# Fitting a minibinder to a helical surface of a DUF2703 protein

A surface that mixes greasy and charged side chains asks two things of a binder: it must cover the nonpolar patches closely, and it must leave the neighboring charges with either water or a suitable partner. The DUF2703 domain-containing protein from Caldimicrobium sp. posed this problem for a 94-residue minibinder. All structures and binding outcomes described here were computed, and none was measured.

Target sequence: MEEKMEEKELINRIRALHFLAGVLVNQQNDPRCSVCKSRVKVIEDAKEELEKLESNLANTTIPEPFERVYKRMKELFSEIKVPENPIPQRKEGRCFFADEDCLIKECFDVYEDLLSED

Starting binder: MSEEEKYERFKEYLLKLAKKPLFRALKDVFENEKIVKELFEALLERRKNGVDAFEAYIKINKKYGLSDFTLYLISAAMSMVNKYLKKLEKEEKQ

This is the structural model for those sequences.
Amino acid sequence: MEEKMEEKELINRIRALHFLAGVLVNQQNDPRCSVCKSRVKVIEDAKEELEKLESNLANTTIPEPFERVYKRMKELFSEIKVPENPIPQRKEGRCFFADEDCLIKECFDVYEDLLSED
Amino acid sequence: MSEEEKYERFKEYLLKLAKKPLFRALKDVFENEKIVKELFEALLERRKNGVDAFEAYIKINKKYGLSDFTLYLISAAMSMVNKYLKKLEKEEKQ
Repeated sequence: MEEKMEEKELINRIRALHFLAGVLVNQQNDPRCSVCKSRVKVIEDAKEELEKLESNLANTTIPEPFERVYKRMKELFSEIKVPENPIPQRKEGRCFFADEDCLIKECFDVYEDLLSED
Repeated sequence: MSEEEKYERFKEYLLKLAKKPLFRALKDVFENEKIVKELFEALLERRKNGVDAFEAYIKINKKYGLSDFTLYLISAAMSMVNKYLKKLEKEEKQ
């Protein structure tokens, strides 16, 4: 059962996914994060959310500035590369960041904040 | 809280945020007083009309020649600091 999203929720999701897509593309230039298995999971989840958003936008009008952001967001998703041989994130050996400095975790926290933005 | 106090808290928050790995690319942006003042004015002017804030960020980004990468980081940072300032306002009221 699919429930129609309200305009505010659609805008929040556009904003959040735009941010997430941008971070995911940027992380492709960092070998510490580009191959991380946690990043693959985030990419898969983000693509699922994009599909839901596209379905909800099929018959919905949003303010013009967010239409431009949505188009840019989709371009960013097309630039995301999924690593062929992802490596599990570990506190030792393969990742220099502590859990509290982890770019994957940080981007998730920001994404969730943006979804609930008032 | 006075508008001057809000501006100081806004600046402090953004500089602290730029120390985090995700937002480090915005360090030079948030150290530029002209940009930060314009961001603050855009935030205050557009707070009750959230949608218009995005247009202001796009215009500021274009005015200062900032990349598309910085646009989505700036947008996220503004949402986060707005939430922070609202929290401070609630605590002051109580």

Initially, the binder's fifth helix laid F69, Y72, A76 and M80 along the target, while its D68, K83 and K86 formed salt bridges. A binder loop contributed L22 and F23, and the fourth helix F54 and E55. Each round edited the incumbent, the best design so far, and was judged against it.

## Round 1: L22M and M80E

Introduced together, L22M and M80E gave a lower predicted affinity. In the binder loop, methionine retained most of leucine's packing but lost the target's V23 and a backbone hydrogen bond to its E106. On the fifth helix, glutamate gave up methionine's contact with target V110 and brought a negative charge near target D113. Repulsion was a plausible cost, although either edit could have contributed.

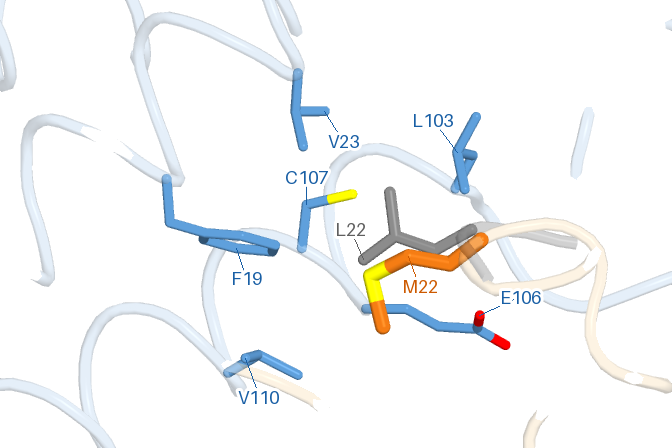
L22M beside target F19, V23, L103, E106, C107 and V110, with the old side chain gray, the new one orange and target residues blue. In every panel, a dashed line is a polar contact in that particular model; only those that persist from model to model count as bonds in the text.

## Round 2: K20H and Y72M

Once K20H and Y72M were in the sequence, modelled affinity fell. The loop histidine rested against target E106, which lysine had only grazed. Methionine preserved tyrosine's contacts with the target's H18 and G22 but not its L76, and binder L22 lost its backbone hydrogen bond. These losses may have outweighed the new contact.

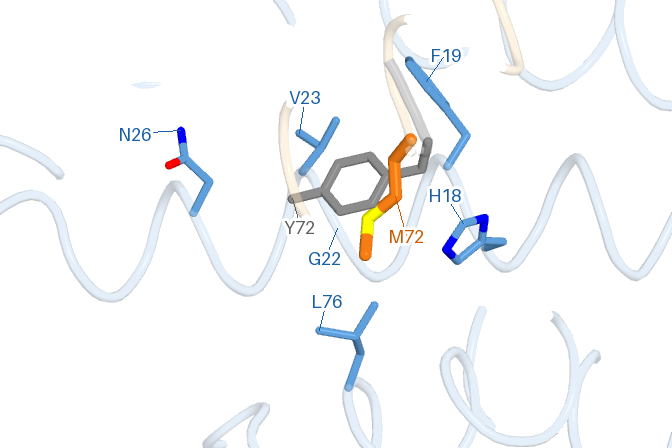
Y72M near target H18, F19, G22, V23, N26 and L76.

## Round 3: F69S and A76V

The F69S, A76V variant was predicted to bind far more weakly. Binder F69 had lain against target N26, and binder A76 against target F19 and L114. Serine removed a broad ring and valine added a branch at a close contact, but no reliable complex emerged to show which mattered.

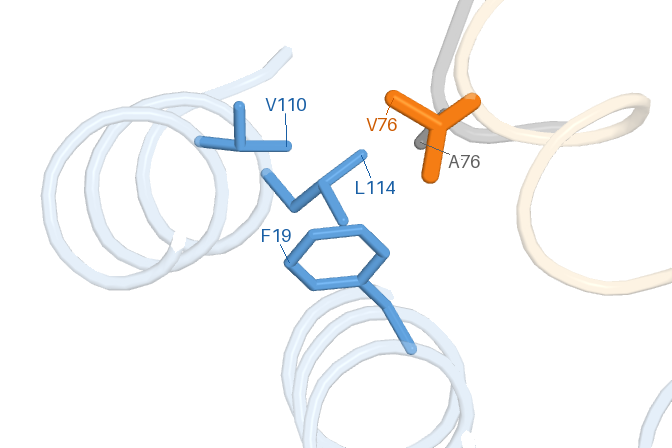
A76V near target F19, V110 and L114.

## Round 4: P21E and Y72W

The computed outcome of P21E and Y72W was a loss of binding. The loop proline had scarcely met the target, whereas glutamate paired with the target's R32 at the price of approaching its D30. Tryptophan, despite its size, lost tyrosine's contact with target L76, and binder L22 slipped off target V23.

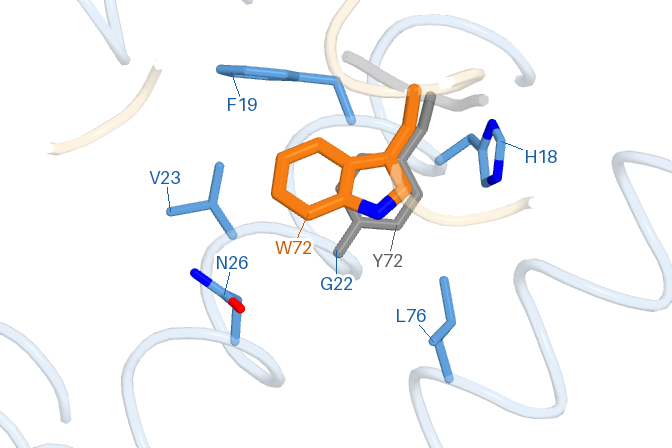
Y72W near target H18, F19, G22, V23, N26 and L76.

## Round 5: L22R

Introduced into the binder, L22R severely compromised predicted affinity. Leucine had nestled among the target's F19, V23, E106 and C107, and arginine yielded no trustworthy placement. This mostly nonpolar site probably could not accommodate a long, charged side chain, even with a glutamate nearby.

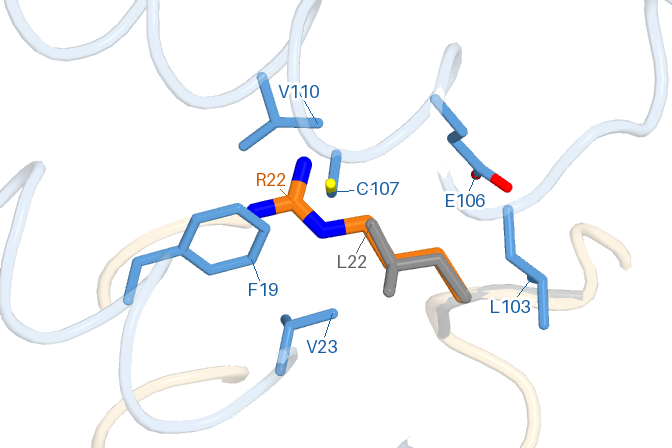
L22R laid onto the earlier design's pose, with target F19, V23, L103, E106, C107 and V110.

## Round 6: F23L and D68Q

With F23L and D68Q in place, expected affinity was much lower. Binder F23 had touched target V110, and binder D68 had formed a salt bridge with target R72. The edits shrank one side chain and neutralized the other, but the binding arrangement became too uncertain to apportion the loss.

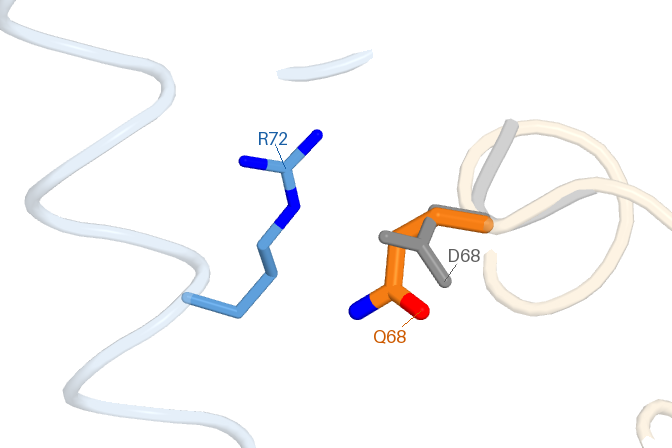
D68Q laid onto the earlier design's pose, with target R72.

## Round 7: S79Q

The S79Q variant had a predicted affinity similar to the incumbent's. On the fifth helix, serine had hydrogen-bonded to target E117, while the longer glutamine lay against target R15 and L114. The exchange appeared roughly even, and the starting design remained the incumbent.

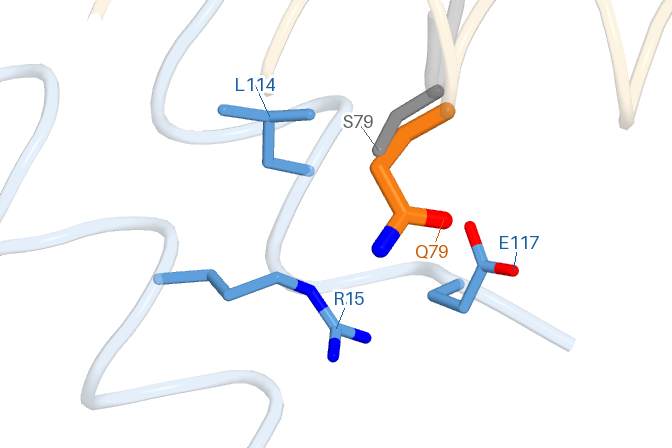
S79Q among target R15, L114 and E117.

## Round 8: Y72G and L73Y

The modelled outcome of Y72G and L73Y was a gain in binding, and both were carried forward. Glycine surrendered nearly all the packing at binder position 72. Next door, where leucine had only brushed target F19, tyrosine engaged both that ring and target V23.

The binder also shifted. Its R46, E55 and I58 gained contacts with the target's E117, F66 and P65, respectively. It lost the L22 backbone hydrogen bond, the F23 contact and the D68 salt bridge. Moving the aromatic bulk along the helix may have allowed a better overall fit.

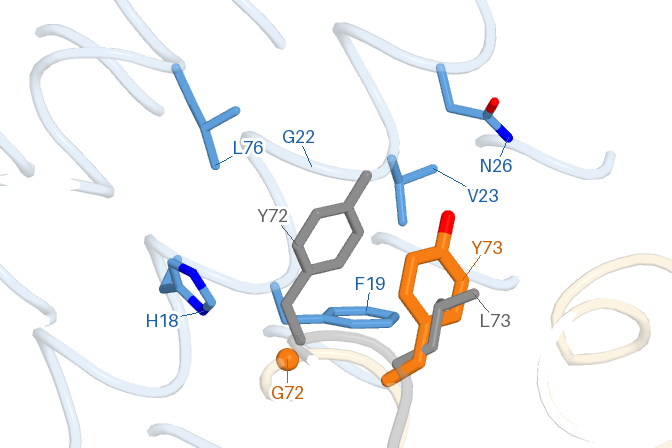
Y72G and L73Y opposite target H18, F19, G22, V23, N26 and L76.

## Round 9: Y73W and S79N

Introduced as a pair, Y73W and S79N reduced predicted affinity. Tryptophan kept tyrosine's partners and added target G22 and N26. Asparagine traded serine's hydrogen bond with target E117 for one with target D113, and touched target L114. Binder I58, however, left target F66, so broader local contact may have cost fit elsewhere.

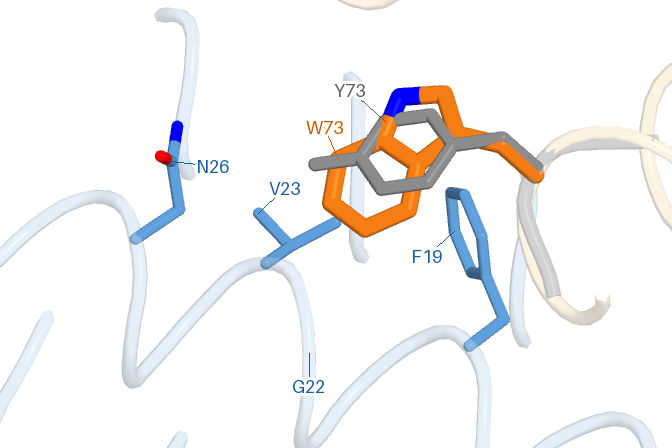
Y73W against target F19, G22, V23 and N26.

## Round 10: V51K

Once V51K was in the sequence, computed affinity was higher, and this variant became the incumbent. Neither side chain at this loop position touched the target consistently. Elsewhere, binder S75 gained backbone and side-chain hydrogen bonds with target R15, although binder K62 approached the like-charged target R68. The benefit was presumably indirect.

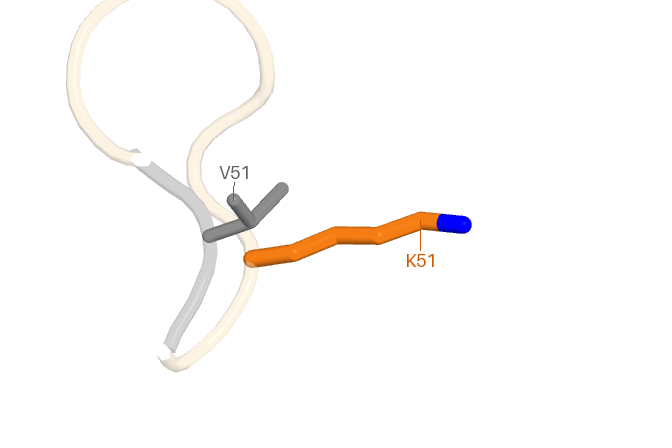
V51K, with no target residue close enough to be drawn.

## Round 11: F69Y

The F69Y variant was expected to bind much less tightly. Both rings lay against target G22 and N26, yet binder I58 lost target F66 and binder S75 lost its hydrogen bonds to target R15. In this background, the added hydroxyl seemed to disturb how the binder sat.

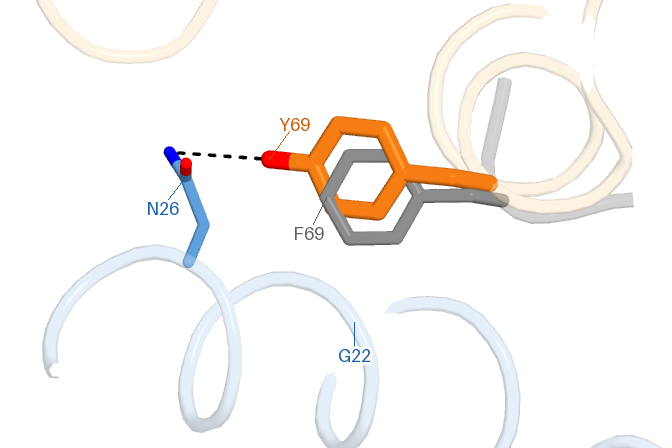
F69Y beside target G22 and N26.

## Round 12: S75Y and A76P

The predicted outcome of S75Y and A76P was weaker binding. Tyrosine kept one kind of hydrogen bond to target R15, lost the backbone one, and reached target L114 and E117. Proline extended alanine's contact with target F19 to target V110 and L114. Proline lacks the amide hydrogen that a helix uses, so strain in the fifth helix may have offset the extra packing.

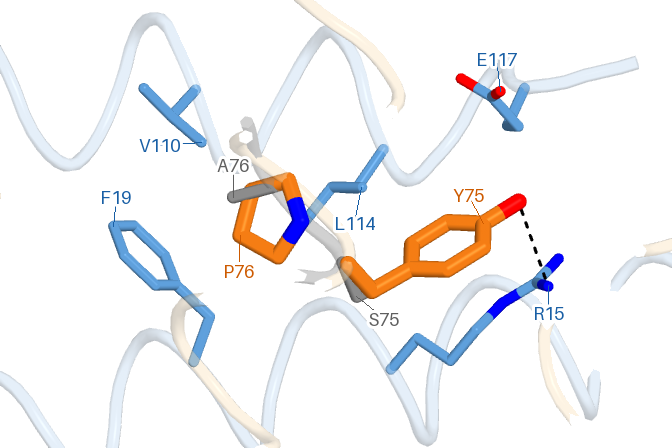
S75Y and A76P with target R15, F19, V110, L114 and E117.

## Round 13: F23N and K83Y

Introduced into the incumbent, F23N and K83Y sharply lowered modelled affinity and left no credible complex. Binder F23 had by then only skimmed target F19, though it may have supported its own loop. Binder K83 had supplied a salt bridge to target D113 that tyrosine could not reproduce. Either loss might have been responsible.

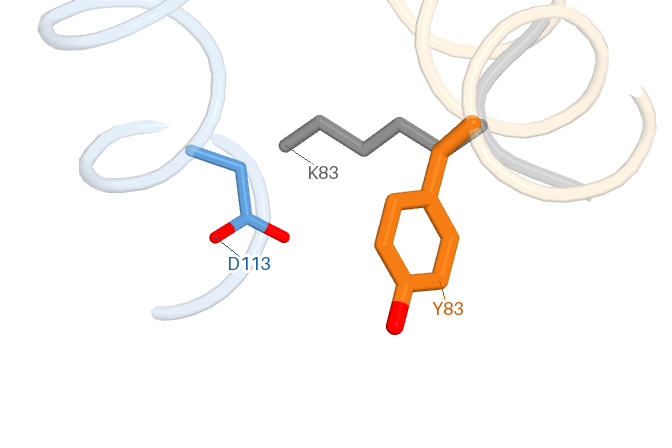
K83Y laid onto the earlier design's pose, with target D113.

## Round 14: F10Q

With F10Q present, predicted affinity dropped. Neither residue at this first-helix position made steady contact with the target, but binder I58 lost target F66 and binder S75 lost its backbone bond to target R15. Phenylalanine may have helped hold the binder's helices in place.

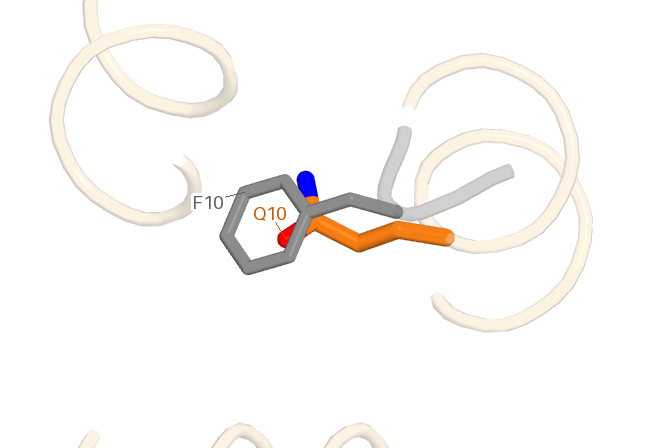
F10Q, with no target residue close enough to be drawn.

## Round 15: D28G and S79A

The D28G, S79A variant had a higher computed affinity and replaced the incumbent. Binder position 28, in the second helix, stayed clear of the target. Alanine exchanged serine's hydrogen bond to target E117 for packing on target L114, and binder M80 gained contact with target V110. A small nonpolar group plausibly suited this spot, but the two edits were never separated.

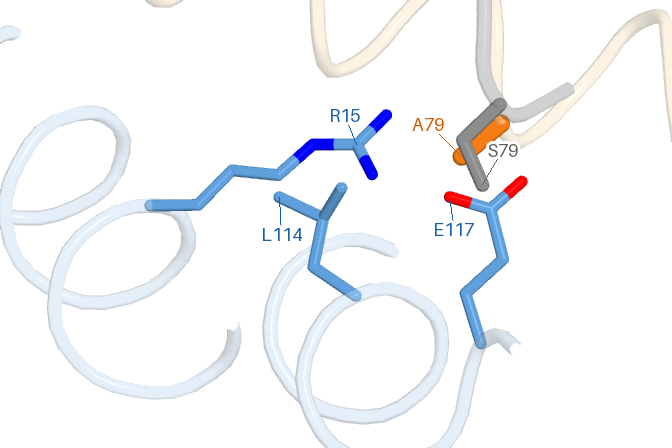
S79A near target R15, L114 and E117.

## Round 16: Y73L

The expected outcome of Y73L was a large loss of binding. The restored leucine held target F19 but missed target V23. Binder D52 gained a salt bridge to target R15, but binder K20 lost one to target E106, and the I58 contact with target F66 and the S75 backbone bond also went. With glycine at binder position 72, tyrosine's reach appeared important.

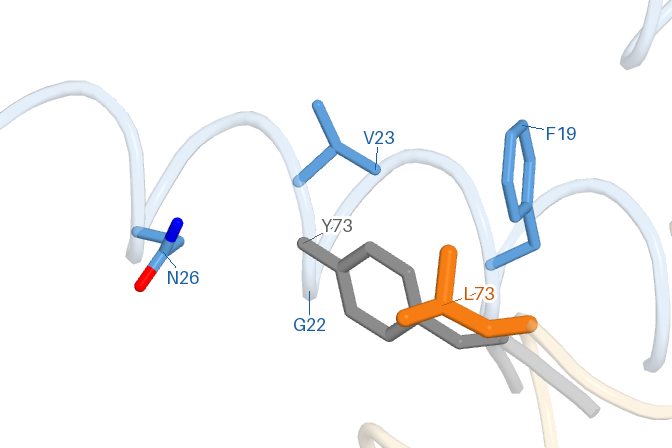
Y73L opposite target F19, G22, V23 and N26.

## Round 17: F69Y and Y73L

Introduced together, F69Y and Y73L compromised predicted affinity. Leucine again touched only target F19, and the bonds from binder K20 and S75 were lost. This time binder Y69 covered target V23 and hydrogen-bonded to target N26. Partial compensation could explain why the setback was milder than with Y73L alone.

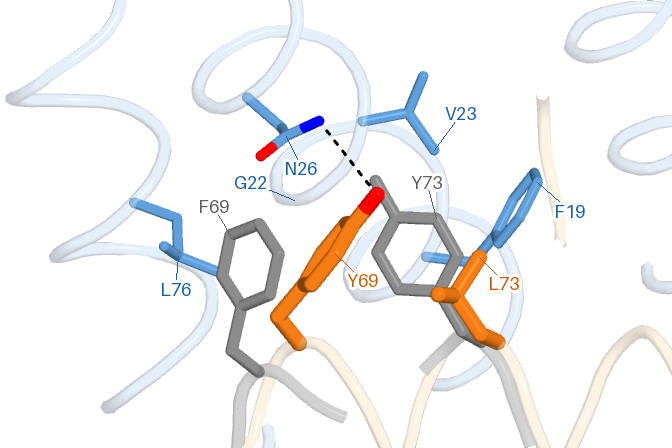
F69Y and Y73L with target F19, G22, V23, N26 and L76.

## Round 18: F69E and Y73V

Once F69E and Y73V were in the sequence, modelled affinity was far lower, and the incumbent stood. Glutamate left target N26 and lay against the nonpolar target G22, V25 and L76, while valine only grazed tyrosine's former partners. Binder R24 found a salt bridge with target E100, which apparently could not make up for losing both rings.

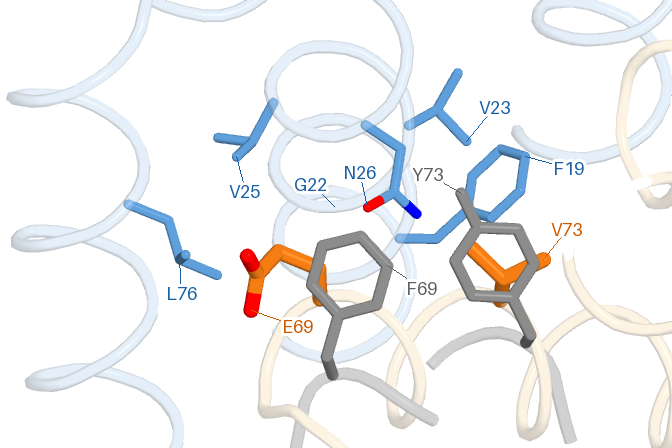
F69E and Y73V with target F19, G22, V23, V25, N26 and L76.

## The resulting design

The best design came from round 15 and carried D28G, V51K, Y72G, L73Y and S79A. It was predicted to bind far better than the start, with a confidently modelled interface.

Final binder: MSEEEKYERFKEYLLKLAKKPLFRALKGVFENEKIVKELFEALLERRKNGKDAFEAYIKINKKYGLSDFTLGYISAAMAMVNKYLKKLEKEEKQ

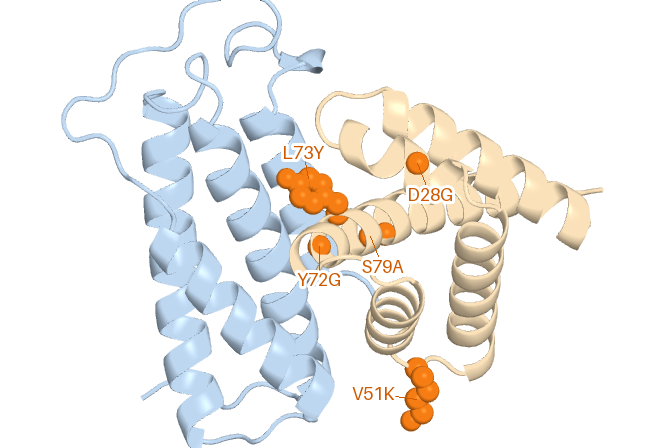
The whole final complex, with the target pale blue, the binder pale orange and side chains that differ from the start as orange spheres.

## What this target wants

The predictions favored nonpolar cover for the target's F19 and V23, supplied by binder L22 and Y73, with binder F69 lying across target G22 and N26. Small residues at binder positions 72, 76 and 79 accompanied these larger ones, although their individual benefits were not isolated. Binder F54 and I58 covered target F66 and V69, and binder M80 met target V110.

Around this core, the favored design placed complementary polar groups: binder S75 at target R15, and binder K20, R46, K83 and K86 at target E106, E117, D113 and D118, respectively. Away from the interface, the predictions preferred lysine at binder position 51 and phenylalanine at position 10.

They argued against arginine at binder position 22, tyrosine at 69 and shortening the side chain at 73. More tentatively, since the edits came in pairs, they disfavored acids facing nonpolar or acidic patches, proline within the fifth helix, and tryptophan at binder positions 72 or 73.